Side-chain substitutions in a minibinder against a bacterial Sel1 repeat family protein

The site on this Sel1 repeat family protein posed a problem of covering exposed hydrocarbon. Aromatic and aliphatic side chains lay along a helix and a neighbouring loop, interspersed with charged groups that are costly to strip of water. The binder was a 66-residue, three-helix protein. All structures were computed, and every effect on binding was judged from how a predictive model rated the interface, with nothing measured.

Target sequence: MPFTLTAFQARAFDKGFLAYMFNDFDTALKIWKEKAKLGNATAQANIANLYENGNGVLKNNVLAFLWYSLAAENGSATAEKNRDVIESKMTKSELKQAKELTSLCLNSIYKNCGF

Starting binder: SDLRAAKEELLDGFDILESGDPRRSDMRRVLRTMRRMMRLMEGDPGQLARFRKFFDEVRAVYDEAQ

Folding the sequences together gives this model.
């Protein structure tokens, strides 16, 4: 007998997170980039986490701040908190750069986001 | 390995669940696979703890989809 999942409930089945759990960060990033380009806040925050920790990418607090900021704009309170934490670790020059890159990313509707 | 094979089985299960026409048996199979993976992760407590949180989220969806 079939049962129905809402779109919200189906989001629990994040294949990017499964890849991340097995340290396949290249696959995780690929999956999350596609979702992030559509404004998916969870995917955006997950990309930020990869840059914050240097998983599959070079550690980059500027890009981490950018992606947490986008996720916060799209409704992630957790990303807002994480953005504030990483901000405390950044120089004034890094923060200025991150804010400029965030504006460019938003103005391009996620097409030009420092990838 | 047994864990890698279970991971591939789980990916197939997620594809079925995301198709928009899953059955309760599909969800039960996913949960069974995840439980087996947790047993295979007993040697890595950090990985197991993170995966258990993921499992709890999936199980909650199953419980609510009644």
């Amino acid at each position: 007998m079939p049962f129905t999942l809402t779109a919200f409930q189906a989001r629990a089945f994040d294949k990017g997170f499964l890849a991340y759990m097995f340290n396949d960060f290249d696959t995780a990033l690929k999956i999350w980039k596609e979702k992030a380009k559509l404004g998916n806040a969870t995917a955006q925050a997950n990309i930020a986490n990869l840059y914050e920790n240097g998983n599959g990418v070079l550690k980059n607090n500027v890009l981490a701040f950018l992606w947490y900021s986008l996720a916060a704009e799209n409704g992630s309170a957790t990303a807002e908190k994480n953005r504030d934490v990483i901000e405390s670790k950044m120089t004034k020059s890094e923060l200025k750069q991150a804010k400029e890159l965030t504006s460019l990313c938003l103005n391009s509707i996620y097409k030009n986001c420092g990838f | 390995s047994d864990l890698r094979a279970a991971k591939e089985e789980l990916l197939d299960g997620f594809d079925i669940l995301e198709s928009g026409d899953p059955r309760r048996s599909d969800m039960r199979r996913v949960l069974r696979t995840m439980r087996r993976m947790m047993r295979l992760m007993e040697g890595d407590p950090g990985q197991l703890a993170r995966f258990r949180k993921f499992f709890d989220e999936v199980r909650a969806v199953y419980d609510e989809a009644q």

Each mutant was built on, and compared with, the baseline, meaning the best design up to that point.

1. For the p.Lys7Arg/p.Phe14His mutant, predicted binding strength shrank. In helix 1, Lys7 had lain against target Leu18 and Phe22, and Phe14 against target Phe13 and Lys15. The mutant could not be placed reliably on the target. A polar imidazole may have suited this greasy patch poorly, but the substitutions were not tested separately.

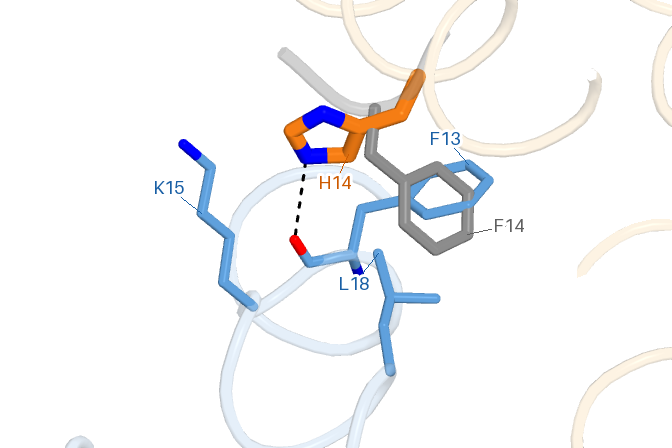
The p.Phe14His substitution beside target Phe13, Lys15 and Leu18, with the old side chain gray, the new one orange and target residues blue. Dashes in these pictures mark polar contacts in a single prediction; the discussion ignores those that don't recur across predictions.

2. After p.Pro22Gly/p.Ala65Ser, the modelled interaction was essentially undisturbed. Loop residue 22 traded contact with target Leu5 for a backbone hydrogen bond to target Phe3. In helix 3, Ser65 touched that phenylalanine as alanine had, and Glu64 gained a hydrogen bond to target Gln9. The gains and loss may have cancelled, and the baseline stayed.

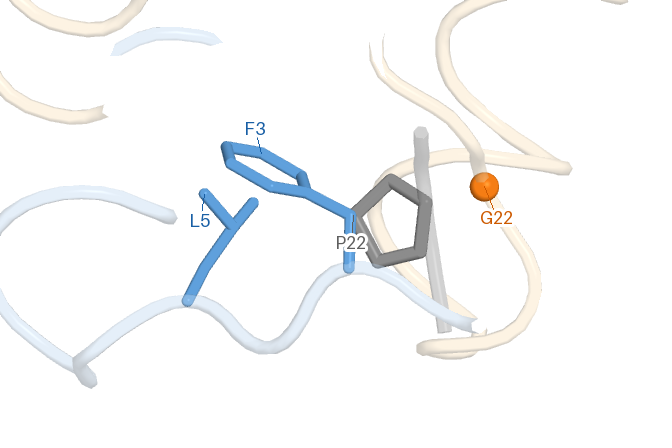
The p.Pro22Gly substitution near target Phe3 and Leu5.

3. With p.Ala6His/p.Pro22Gly, predicted binding held steady. Position 6, in helix 1, made no lasting target contact as either residue. The hydrogen bonds from Gly22 and Glu64 reappeared, again without a net benefit, and neither substitution was kept.

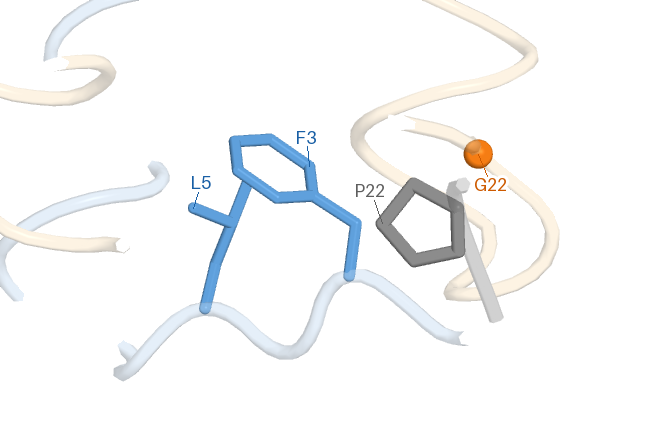
The p.Pro22Gly substitution with target Phe3 and Leu5.

4. In the case of p.Met27Leu, computed binding improved greatly. Both side chains reached from helix 2 to target Phe3 and Phe13. Branched, less flexible leucine probably fitted these rings more snugly. Helix 3 also gained contacts, with Gln47 meeting target Met21, Phe54 target Asp14, and Val58 target Ala12. This mutant became the baseline.

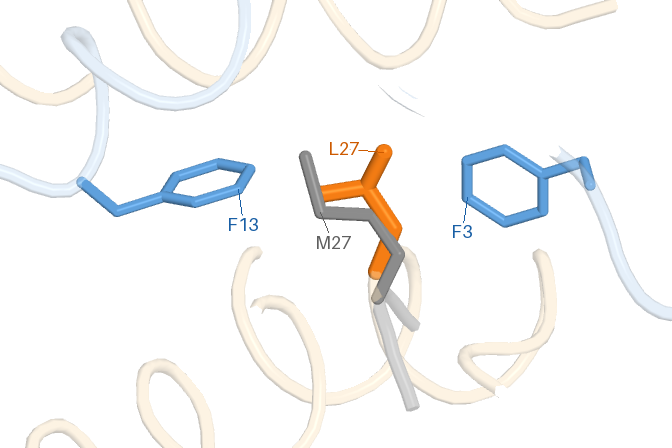
The p.Met27Leu substitution beside target Phe3 and Phe13.

5. The change p.Pro22Val/p.Val58Ile loosened the binder's predicted hold. Val22 engaged target Phe3 and Leu5, where proline had only grazed the target's N-terminus. In helix 3, however, Ile58 lost valine's contacts with target Ala12 and Phe13, and helix 1 gave up contacts with target Lys15, Leu18 and Phe22. Either substitution could have disturbed the seating.

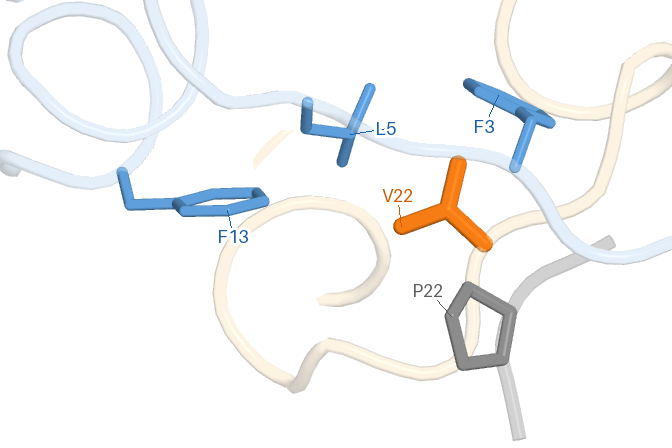
The p.Pro22Val substitution near target Phe3, Leu5 and Phe13.

6. Modelled binding, given p.Arg23Phe/p.Gln47Trp, dropped. Phe23 lay against target Met1 and Pro2, in a loop position where arginine had made only glancing contact. Trp47 kept the contact with target Met21, hydrogen-bonded to its backbone and reached target Phe22. Meanwhile Leu3, Lys7 and Arg24 each lost a hydrophobic partner, suggesting that the added bulk displaced existing packing.

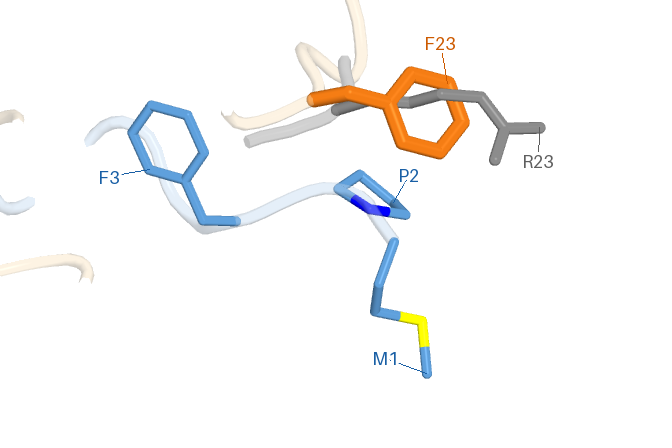
The p.Arg23Phe substitution beside target Met1, Pro2 and Phe3.

7. For the p.Lys7Gln/p.Phe14Lys mutant, predicted binding strength shrank sharply. No dependable arrangement replaced the contacts of Lys7 with target Leu18 and Phe22, or of Phe14 with target Phe13 and Lys15. A positive charge where a ring had rested beside a target lysine was a plausible cause, though position 7 had again changed too.

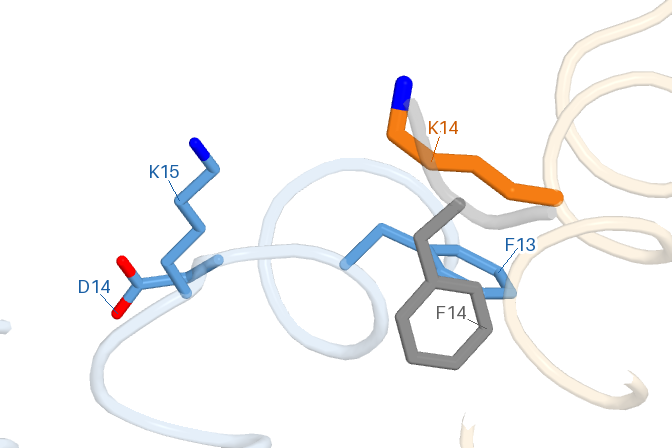
The p.Phe14Lys substitution near target Phe13, Asp14 and Lys15.

8. Owing to p.Leu10Met/p.Ala65Glu, the computed interaction was undermined. In helix 1, Met10 met target Phe22 in place of Leu18, while Glu65 lost alanine's contact with target Phe3. The binder shifted, and Leu11 and Phe14 left target Lys15. A carboxylate may have been unwelcome beside the Phe3 ring, although methionine could also have driven the movement.

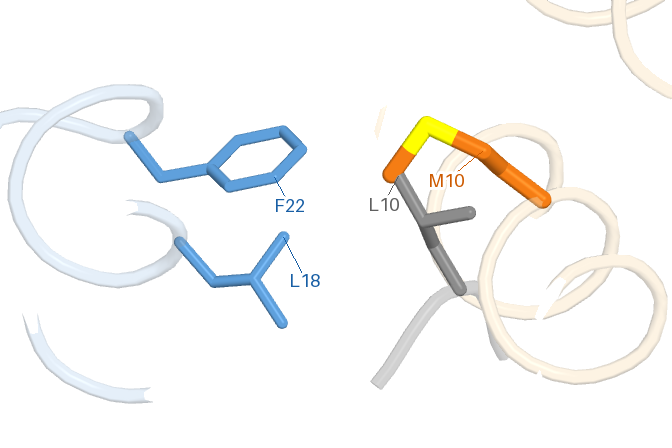
The p.Leu10Met substitution with target Leu18 and Phe22.

9. With p.Glu18Phe, predicted binding weakened greatly. Glutamate in helix 1 had only brushed the target, whereas the ring contacted target Leu5, Phe8, Gln9, Ala12 and Phe13. The binder moved, pulling Leu3 off target Phe22, and Lys7 and Leu10 off target Leu18. The new hydrophobic patch apparently came at the expense of a more valuable one.

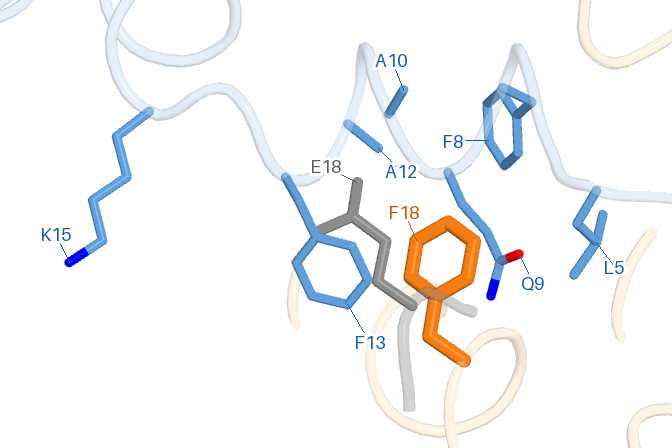
The p.Glu18Phe substitution among target Leu5, Phe8, Gln9, Ala12 and Phe13.

10. As for p.Leu27Ala/p.Glu57Arg, modelled binding suffered badly. Ala27 no longer reached target Phe3 or Phe13, and in helix 3 Arg57 made no steady contact where glutamate had skimmed target Ala12. The contacts Gln47 and Phe54 had gained in mutant 4 vanished. A gap left by leucine was the likelier cause, though it was not isolated.

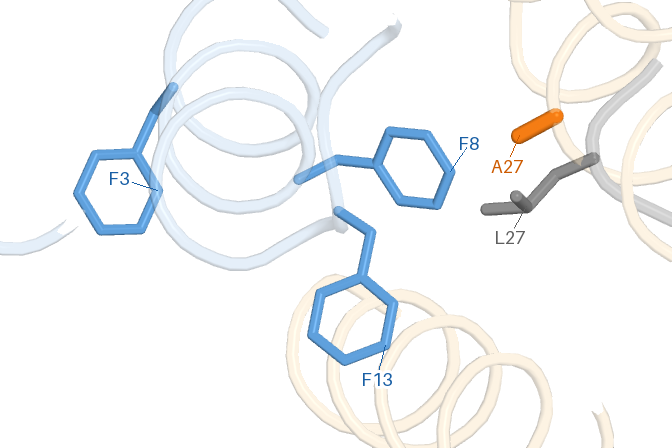
The p.Leu27Ala substitution near target Phe3, Phe8 and Phe13.

11. The change p.Pro22Gly/p.Phe51His left the predicted hold far looser. Gly22 only grazed target Phe3, much as proline had. His51, in helix 3, still touched target Met21, but Phe14 lost target Lys15 and Phe54 lost target Asp14. Since Gly22 had been tolerated in earlier mutants, suspicion fell on the smaller, polar ring beside the methionine.

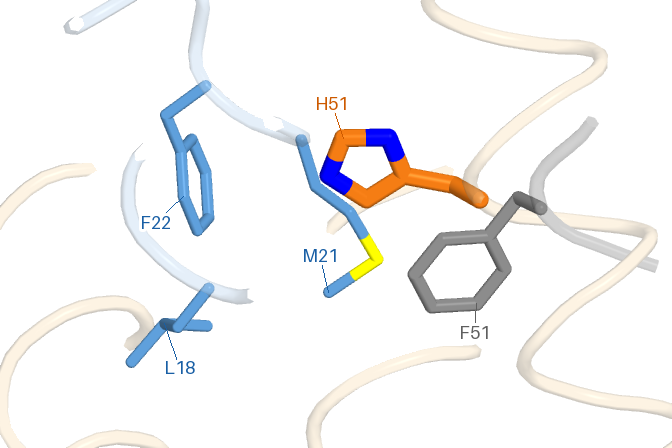
The p.Phe51His substitution beside target Leu18, Met21 and Phe22.

12. Computed binding, given p.Leu10Ile/p.Gln47Arg, rose. Ile10 preserved leucine's contact with target Leu18. Arg47 stayed against target Met21 and added a hydrogen bond to its backbone, a task suited to a long chain with a polar tip. Trp47 had also made such a bond in a poorer mutant, so the bond alone was no guarantee. Both substitutions entered the baseline.

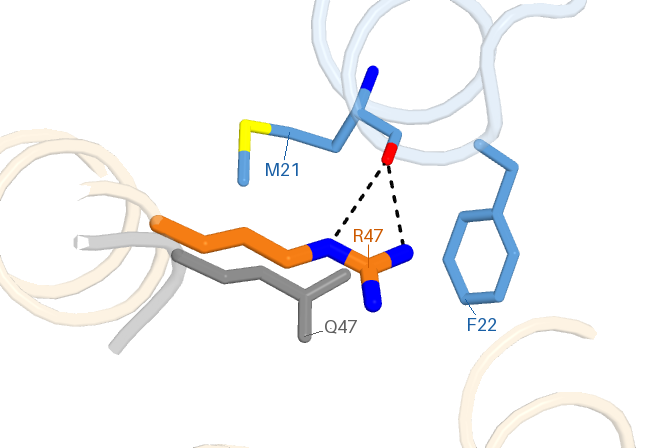
The p.Gln47Arg substitution beside target Met21 and Phe22.

13. For the p.Phe51Leu mutant, predicted binding strength fell steeply. Phenylalanine had rested against target Met21, and with leucine the complex had no trustworthy placement. Taken with the histidine result, this suggested a need for a large nonpolar ring, either against the methionine or to support the binder's own helices.

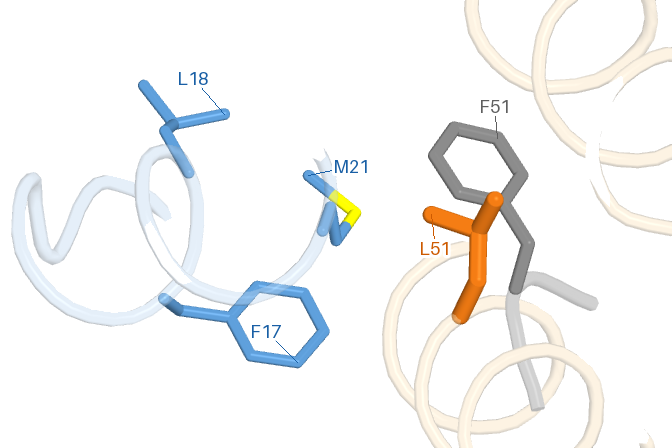
The p.Phe51Leu substitution near target Phe17, Leu18 and Met21.

14. Through p.Leu11Glu/p.Arg24Val, the modelled interaction was reinforced. In helix 1, Glu11 kept leucine's contact with target Leu18 but lost target Lys15. At the start of helix 2, Val24 gave up arginine's contact with target Phe3, instead lying against target Met1 and forming a backbone hydrogen bond with it. Leu17 reached Phe3, and Pro22 bonded to its backbone. Closer pairing with the target's N-terminus probably helped, and both substitutions were carried forward.

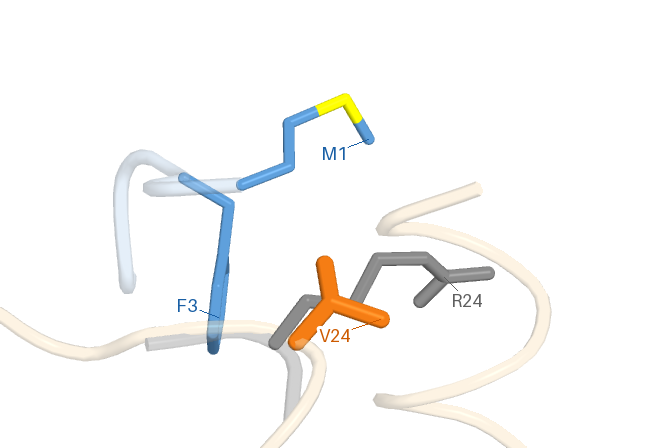
The p.Arg24Val substitution beside target Met1 and Phe3.

15. With p.Glu11Met, predicted binding stayed about level. Methionine touched target Lys15 and Ala19 as well as Leu18, so the extra contacts brought no evident gain. Position 11 appeared tolerant, which hinted that Val24 had supplied the preceding improvement. Glu11 was retained.

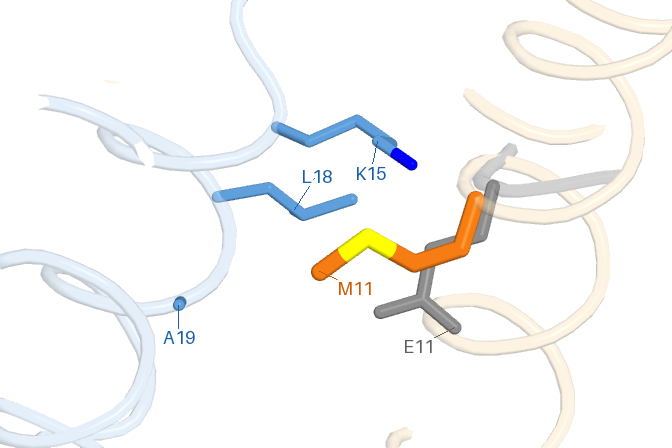
The p.Glu11Met substitution with target Lys15, Leu18 and Ala19.

16. In the case of p.Met37Ser/p.Arg50Tyr, computed binding suffered greatly. Ser37 in helix 2 still touched target Phe22, and Tyr50 in helix 3 still touched target Met21. Lys7 left target Leu18 and formed a salt bridge with target Asp24, while Pro22 lost its backbone bond to target Phe3. The contacts did not reveal which substitution was responsible.

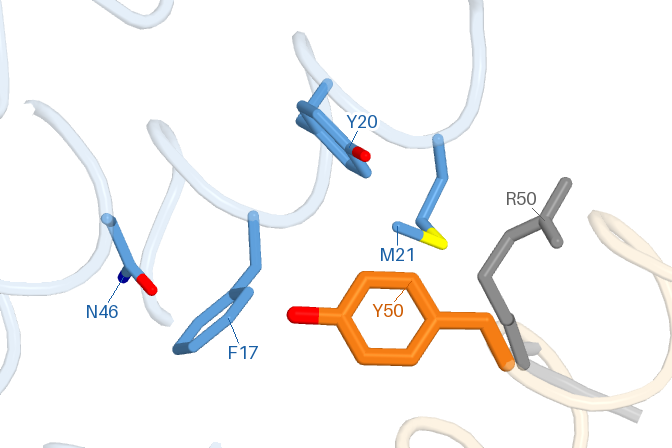
The p.Arg50Tyr substitution near target Phe17, Tyr20, Met21 and Asn46.

17. The change p.Glu11Met/p.Val61Ala made the predicted hold much looser. Met11 repeated its earlier contacts, while Ala61 in helix 3 kept target Gln9 but lost target Phe13. Leu17, Glu18 and Val24 also lost contacts, with target Phe3, Phe13 and Met1 respectively. Because Met11 alone had been neutral, the removal of valine's methyl groups was the probable cause.

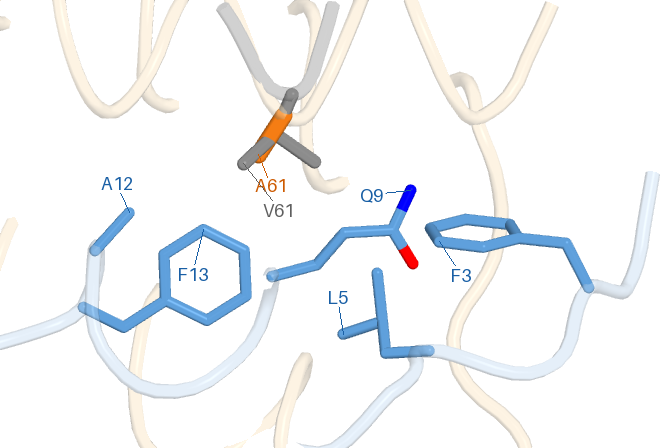
The p.Val61Ala substitution near target Phe3, Leu5, Gln9, Ala12 and Phe13.

The best design was mutant 14, carrying p.Leu10Ile/p.Leu11Glu/p.Arg24Val/p.Met27Leu/p.Gln47Arg. Its interface was modelled with confidence, and it was predicted to bind far better than the starting binder.

Final binder: SDLRAAKEEIEDGFDILESGDPRVSDLRRVLRTMRRMMRLMEGDPGRLARFRKFFDEVRAVYDEAQ

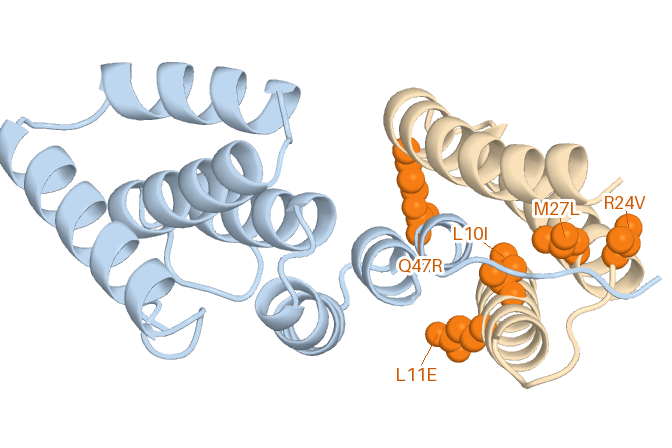
The final complex, with the target pale blue, the binder pale orange and side chains that differ from the start as orange spheres.

Overall, the predictions favored covering two hydrophobic regions at once. Around target Phe3 and Phe13, they favored leucine at binder position 27 and valine at 61, accompanied by Phe14, Leu17 and Val58. Around target Leu18, Met21 and Phe22, they favored phenylalanine at binder position 51, with Lys7, Ile10, Met37 and Phe54 supplying further nonpolar surface. At the edges, the preferred designs had Arg47 and Val24 hydrogen-bonded to the target backbone, and Asp15 paired with target Lys15. Binder positions 6 and 11 appeared permissive.

The predictions disfavored smaller side chains at binder positions 51 and 61, an aromatic ring at 18 and, on evidence from paired substitutions only, alanine at 27 and polar residues at 14. Added contacts were no advantage when they drew helix 1 away from target Leu18 and Phe22.